The target is the plasmid stabilization protein from Flavobacterium.

Target sequence: MKIIWSEKAKYSFHSIRNYIEICWSPLIAKKFTNDVLRVNNLLEKNPHLGKYRADLECREIVISKQVTLYYEIQEGYIQLITFWNNRQQPIEILDL

Starting nanobody sequence: EVQLLESGGGLVQPGGSLRLSCAASGFTFSDYDMSWVRQAPGKGPEWVSGIYEEESLIYYADSVKGRFTISRDNSKNTLYLQMNSLRAEDTAVYYCAREPDPDSVSPKFYRGQGTLVTVSS

Predicted complex (target, then binder):
Amino acid sequence: MKIIWSEKAKYSFHSIRNYIEICWSPLIAKKFTNDVLRVNNLLEKNPHLGKYRADLECREIVISKQVTLYYEIQEGYIQLITFWNNRQQPIEILDL
Amino acid sequence: EVQLLESGGGLVQPGGSLRLSCAASGFTFSDYDMSWVRQAPGKGPEWVSGIYEEESLIYYADSVKGRFTISRDNSKNTLYLQMNSLRAEDTAVYYCAREPDPDSVSPKFYRGQGTLVTVSS
């Protein structure tokens, strides 16, 4: 099943990656990118792998201890909604 | 406690080679990713290369790719940087660095005192 990135997913990915590169290291930023690619490959094979969040009406899947991906299953494709830094407040429906 | 001791720096002509070593102690070396960072006079730090704890994944800055080789020997707690085809712009203090634990609350960088590499005619 193919994956489509929303504009919010693109923006949040780049914001998190840039933060990691500047405030942590380029090596850790590369690890984050590789983790996102790995999880996306798993989702293409098994779209229901992420936990369903009824309160958010979407699925969540952990990228790392620091970052969770929120996505939904559409007809014929998976739409990535946003990446979320787990060190900030818990995600709410307005953040999607 | 965490100690990193760089060696192997010196004066070398352009086109020459040097091998840097970093002796690590005070932590379980094989549990950490490692990197080399350099700082030229009057400039900010520049990340040079990194290697994962398993030795299988290696990354280089574009400025050194193809000329420098990072490696590690987990049995000797030692990190290496082989520098070939050296150029004047490679002149810097080279620091061995333990990469932060990405699961920690904030980044903690550990580096040694550095070793000076001067590339000059």

Every effect reported here rests on how a structure prediction model rates the interface, so structures and outcomes alike are computed rather than measured.

What happens if we make Asp103Ser, in the nanobody's CDR3? The mutation is predicted to be deleterious, and the starting design remains our baseline. Asp103 rests against the target's Lys65 and hydrogen-bonds to its Gln66. Serine is shorter and uncharged, so it may suit that polar loop less well, but the model cannot place this candidate reliably enough to show it.

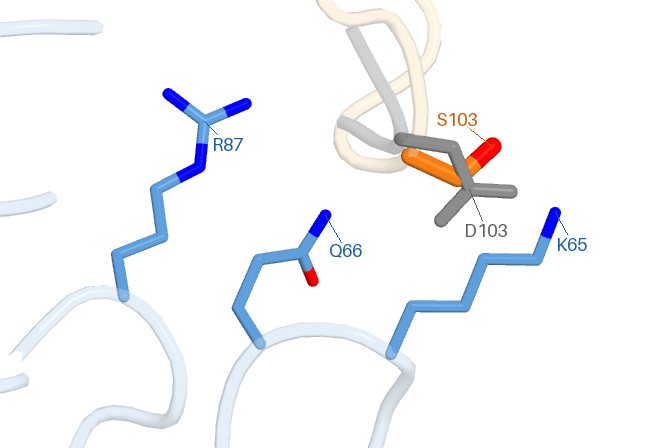
Asp103Ser, with the old side chain in gray, the new one in orange, and target residues Lys65, Gln66 and Arg87 in blue. In every panel, a dashed line is a polar contact in that particular model; the description keeps to bonds found in a majority of the models.

How about two larger side chains in CDR3, Ser104Leu/Pro107Tyr? This candidate is probably a predicted loss, and the baseline stays. Ser104 uses its backbone to hydrogen-bond to the target's Arg87, while Pro107 lies against the target's Trp24. The added bulk may be hard to accommodate, though without a trustworthy structure we can blame neither mutation alone.

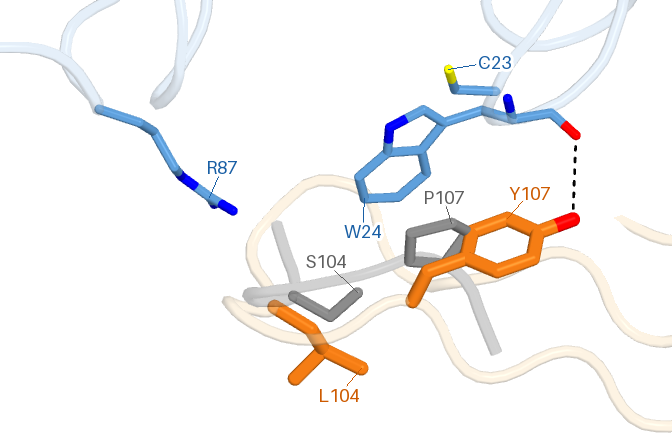
Ser104Leu/Pro107Tyr beside target residues Cys23, Trp24 and Arg87.

Suppose we change CDR2 and CDR3 together, with Gly50Arg/Pro102Phe? By the model, the candidate is less likely to bind, so we set it aside. In the baseline, Gly50 just grazes the target's Leu27, and the backbone of Pro102 hydrogen-bonds to the target's Gln66. A long, charged arginine could be awkward beside a leucine, but the binding arrangement is uncertain and the phenylalanine could equally be responsible.

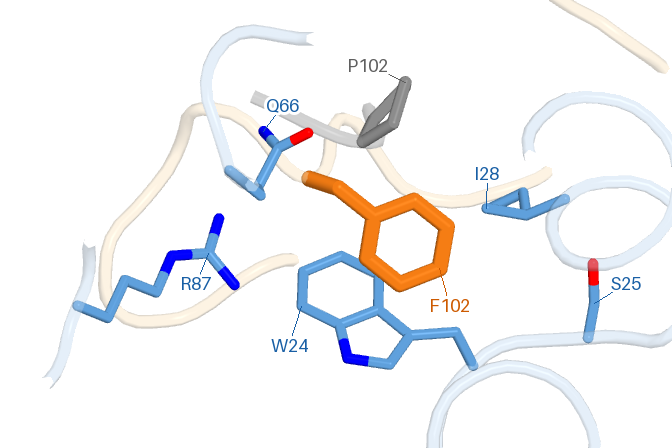
Pro102Phe, laid onto the earlier design's pose, with target residues Trp24, Ser25, Ile28, Gln66 and Arg87.

What do you expect from trading one ring for another in CDR3, Phe109His? It is a predicted gain and becomes the baseline. Phenylalanine only brushes the target's Trp24 and Ser25, whereas histidine settles against Trp24 and hydrogen-bonds to the backbone of the target's Cys23. Elsewhere in the loop, Pro107 now meets Cys23, and the backbones of Asp101 and Asp103 bond to the target's Trp24 and Arg87, respectively. The smaller ring seems to let CDR3 sit more closely around the tryptophan.

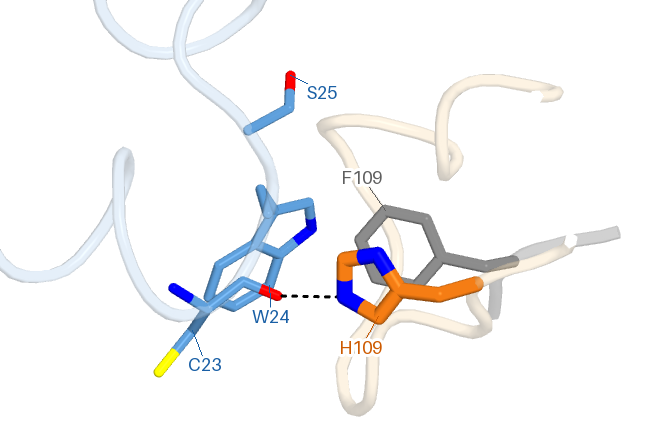
Phe109His with target residues Cys23, Trp24 and Ser25.

With His109 in place, how does Glu99Thr/Asp103Trp fare? The predicted loss is large, and neither CDR3 mutation is kept. Glu99 hydrogen-bonds to the target's Ser25 and leans on its Leu27. Asp103, in this baseline, makes a salt bridge with the target's Lys65 and a backbone bond to its Arg87. Removing both acids plausibly costs two polar attachments, but the candidate has no dependable placement, and the pair cannot tell us which matters more.

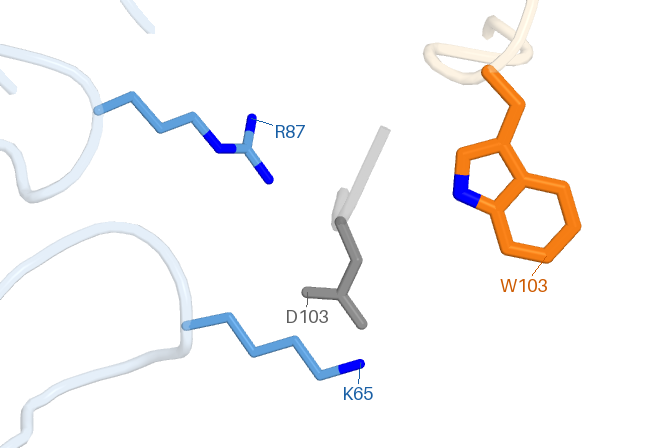
Asp103Trp, laid onto the earlier design's pose, with target residues Lys65 and Arg87.

What about Tyr52Asp/Leu57Ile, both in CDR2? The pair is predicted to be beneficial, and we carry both forward. Tyr52 lies against the target's Leu27 and Lys31, which Asp52 hardly reaches. Leu57, however, has no stable contact, while Ile57 packs against the target's Lys30 and Lys31, whose long hydrocarbon stems can suit a nonpolar partner.

The surroundings shift as well. The backbone of the binder's Ile58 bonds to Lys30, its Tyr59 reaches the target's Pro26, and its framework Trp47 trades Leu27 for the target's Ser25. In CDR3, Asp101 and His109 lose their bonds to the target's Trp24 and Cys23, respectively. A reseating of CDR2 may explain the gain, but we cannot divide the credit between the mutations.

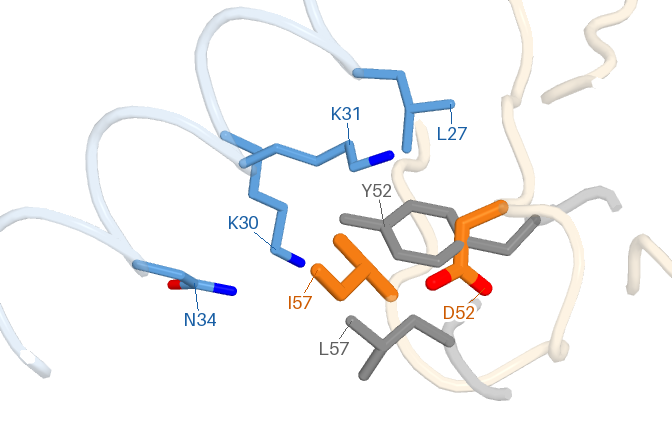
Tyr52Asp/Leu57Ile with target residues Leu27, Lys30, Lys31 and Asn34.

Back in CDR3, what does Pro102Leu/Val105Asp do? It is predicted to be neutral, so the baseline holds. Leu102 exchanges the proline's backbone bond to the target's Gln66 for packing against its Ile20, Trp24 and Ile28. Asp105 keeps the valine's backbone bond to the target's Arg87 and adds a salt bridge with its Lys65. These contacts look attractive, and they do not explain why the prediction stays level.

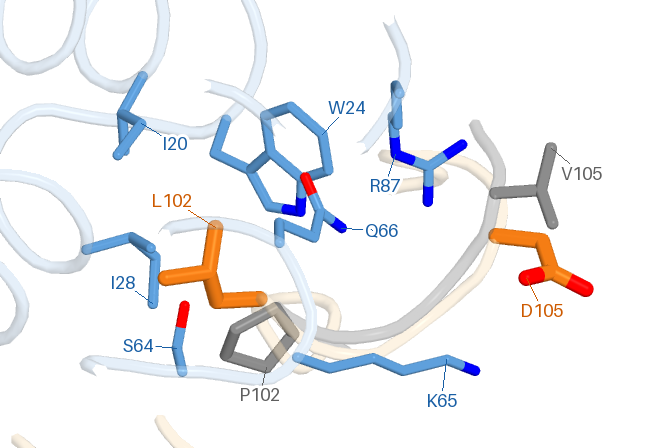
Pro102Leu/Val105Asp with target residues including Ile20, Trp24, Ile28, Lys65, Gln66 and Arg87.

How would you call Gly50Ala/Asp101Ile, which makes both CDR2 and CDR3 more hydrophobic? The model finds this candidate less likely to bind, and it is dropped. Ala50 packs against the target's Leu27, which glycine only skims. The binder's Ile57 also gains that leucine, while its Glu99 loses it. Position 101 has only a glancing contact with the target's Trp24 either way. Disturbing Glu99 might be the cost, but the contacts give no clear answer.

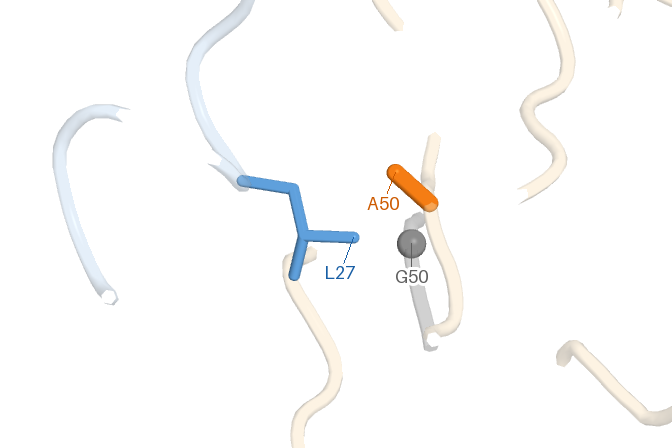
Gly50Ala next to the target's Leu27.

What if the ring at position 109 grows, as in His109Trp? The prediction is essentially unchanged, and histidine stays. In the current baseline, His109 both rests on the target's Trp24 and hydrogen-bonds to its backbone. Trp109 keeps only the packing. Meanwhile the binder's Asp103 gains a bond to the target's Gln66, and Pro107 leaves the target's Cys23. This suggests that a ring seated against Trp24 can serve without the hydrogen bond.

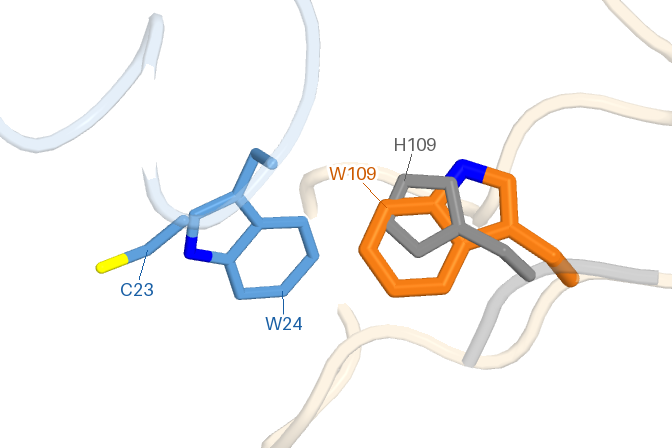
His109Trp with target residues Cys23 and Trp24.

Does it matter if we move a branch point in CDR2, with Ile51Leu? The mutation is predicted to be neutral and is not adopted. Both isomers make only faint contact with the target's Leu27, although the binder's Asp101 regains its backbone bond to the target's Trp24. Position 51 appears too peripheral for so conservative a change to register.

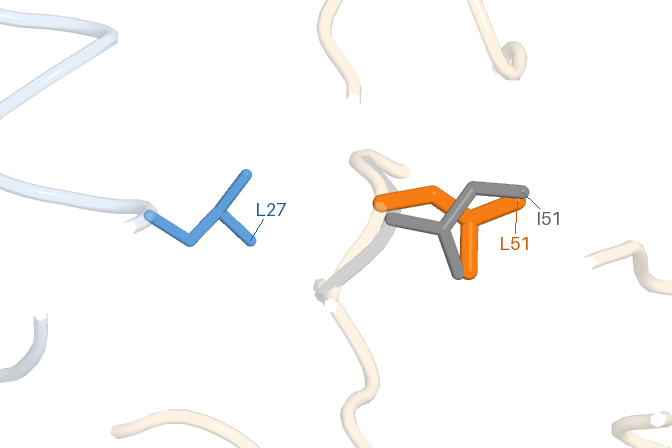
Ile51Leu next to the target's Leu27.

Turning to CDR1, what do you make of Asp33Tyr? This candidate is more likely to bind, by the model, and it is our new baseline. Asp33 touches the target's Leu27 and forms a salt bridge with its Lys31. Tyrosine gives up the charge but spreads across the target's Leu27, Ile28 and Lys31. The binder's Ile57 also reaches Leu27, and both Ser104 and the backbone of Asp101 gain bonds to the target's Trp24. Covering this largely nonpolar helix face is apparently worth more than the ion pair.

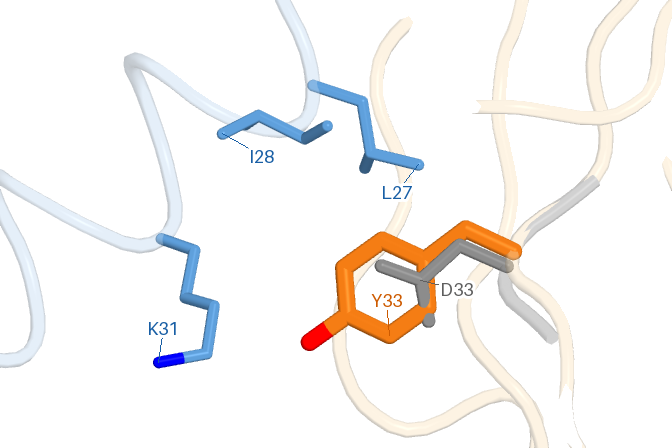
Asp33Tyr with target residues Leu27, Ile28 and Lys31.

What follows from putting a long, flexible side chain into CDR3 with Pro107Lys? We get a predicted loss, so proline stays. Lysine preserves the packing against the target's Cys23 and Trp24 and even adds a hydrogen bond to its Tyr19. Yet the binder's Ile57 and Pro100 come away from the target's Leu27 and Ile28, and Asp101 loses its backbone bond to Trp24. Proline restricts the backbone, and it may be holding the loop in a shape that other contacts depend on.

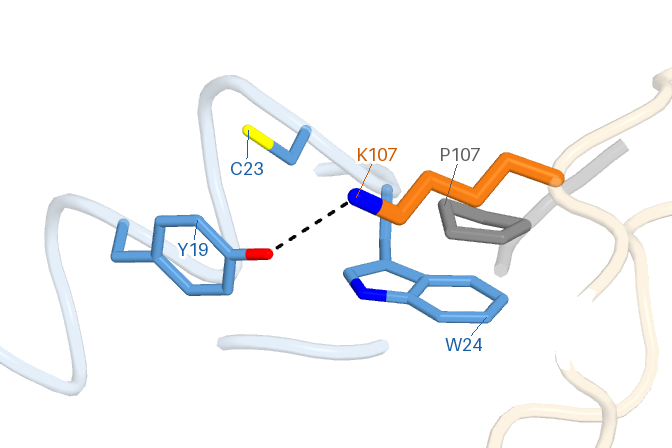
Pro107Lys with target residues Tyr19, Cys23 and Trp24.

And Tyr59Arg, in CDR2? It is predicted to be deleterious, leaving the baseline as it is. Tyr59 covers the target's Pro26 and Leu27. Arginine keeps Leu27 but leaves Pro26 and lies against the target's Lys30, bringing two positive charges together. Despite some gains elsewhere, the binder's Ile58 loses its backbone bond to Lys30, and its Glu99 and Pro100 lose packing on the same helix. Repulsion and the missing ring are both reasonable suspects.

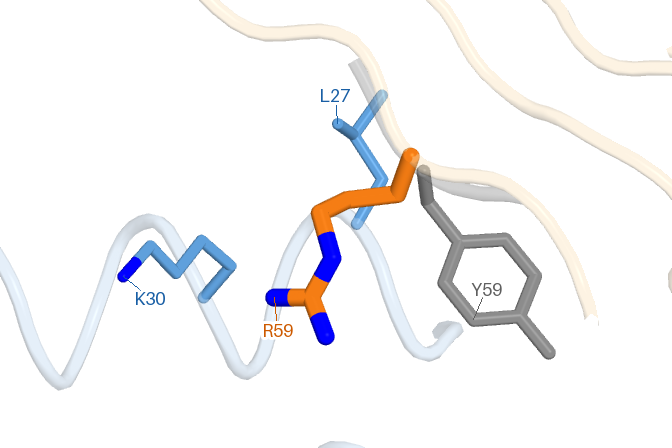
Tyr59Arg, with the old binder laid onto the new pose, beside target residues Leu27 and Lys30.

What does Glu99Thr do on its own? It brings a large predicted loss and is rejected. Glutamate hydrogen-bonds to the target's Ser25 and lies along its Leu27, while the shorter threonine does neither and touches the target's Ile28 instead. The binder's Ile57, Pro100 and Ser104 lose contacts too. Here the effect belongs to one mutation, and it suggests that reaching Ser25 with a hydrogen bond acceptor helps position the wider interface.

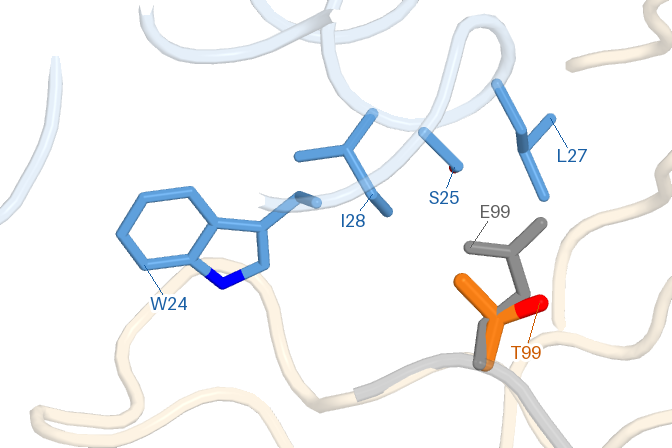
Glu99Thr with target residues Trp24, Ser25, Leu27 and Ile28.

How does position 109 respond to His109Arg? The candidate is far less likely to bind, by the model, and we keep histidine. Arginine retains the hydrogen bond to the backbone of the target's Trp24 but no longer packs against that residue, and the binder's Tyr33, Ile57 and Asp101 also shed contacts. Recall that tryptophan, which keeps the packing and drops the bond, is neutral. Together they point to ring packing as the important feature, though arginine's charge may contribute.

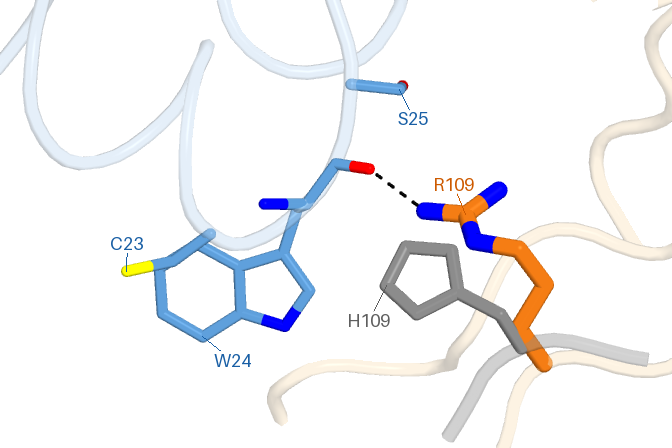
His109Arg with target residues Cys23, Trp24 and Ser25.

What is one extra methyl group worth, in Ser104Thr? It amounts to a predicted loss, so serine remains. By now this CDR3 serine hydrogen-bonds to the target's Trp24 and, through its backbone, to the target's Gln66. Threonine makes only a backbone bond to the target's Arg87. Nearby, the binder's Asp101 loses Trp24 and its Pro102 loses the target's Ile28. The hydroxyl is still there, so the branching may be what shifts the loop.

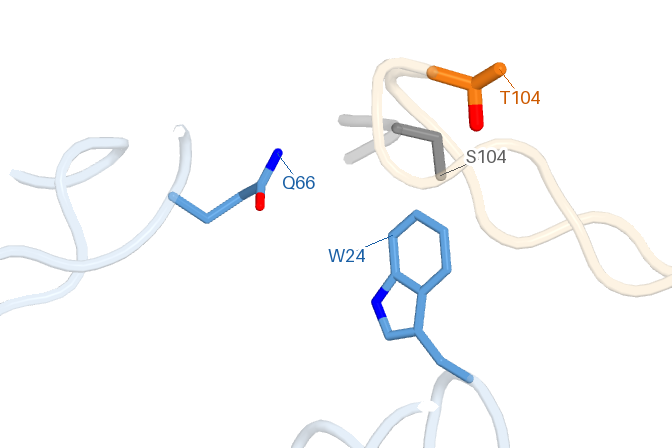
Ser104Thr with target residues Trp24 and Gln66.

What would two leucines do in CDR3, as Glu99Leu/Pro102Leu? They are predicted to be strongly deleterious, and the baseline stands. Leu99 touches the target's Ser25, Leu27 and Ile28, but its side chain cannot hydrogen-bond. Leu102 keeps the proline's packing on the target's Ile28 and Lys31 and adds a backbone bond to its Gln66. The binder's Asp101 and Ser104 both lose their bonds to the target's Trp24. Given Glu99Thr, the missing bond to Ser25 is the likelier cause, although this pair does not isolate it.

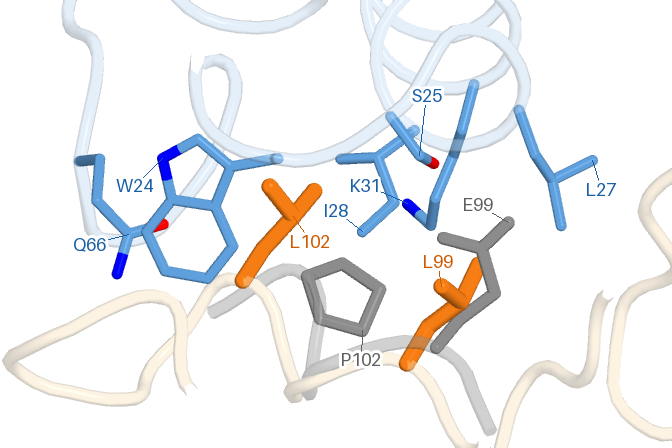
Glu99Leu/Pro102Leu with target residues Trp24, Ser25, Leu27, Ile28, Lys31 and Gln66.

So which candidate ranks highest? It is Asp33Tyr/Tyr52Asp/Leu57Ile/Phe109His, a large predicted gain over the start, with an interface modelled at moderate confidence.

Its sequence is: EVQLLESGGGLVQPGGSLRLSCAASGFTFSDYYMSWVRQAPGKGPEWVSGIDEEESIIYYADSVKGRFTISRDNSKNTLYLQMNSLRAEDTAVYYCAREPDPDSVSPKHYRGQGTLVTVSS

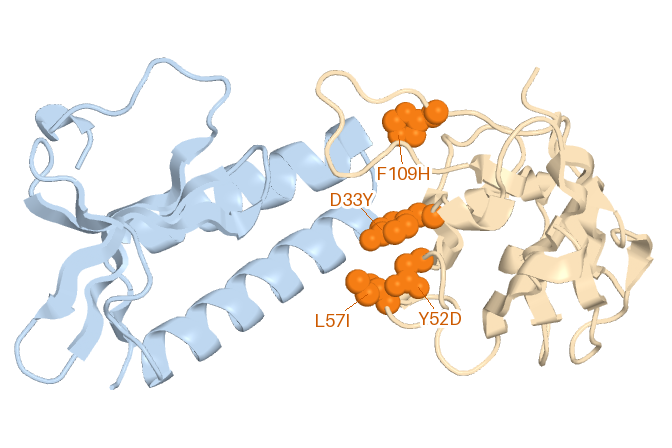
The whole final complex, with the target in pale blue, the binder in pale orange, and side chains that differ from the start as orange spheres.

What, then, does this target want from a binder? Along the target's helix from Pro26 to Lys31, the predictions favor aromatic and nonpolar cover: tyrosines at binder positions 33 and 59, and isoleucine at 57, tested only together with Asp52. The binder's Trp47 and the backbone of its Ile58 complete that face. At the target's Ser25, they strongly favor glutamate at binder position 99, with its reach and its hydrogen bond. Around the target's Trp24, they favor a closely seated ring at binder position 109, histidine or tryptophan, with proline at 107 and a small serine at 104. The binder's Asp103, facing the target's Lys65, is also preferred to serine.

The predictions argue against a short or purely hydrophobic residue at binder position 99, arginine at 109 or at 59 beside the target's Lys30, lysine at 107, and threonine at 104. They also caution against trusting a new contact for its own sake, since several candidates that gain one lose others around the target's Trp24, Leu27 and Ile28, and are predicted to be less likely to bind.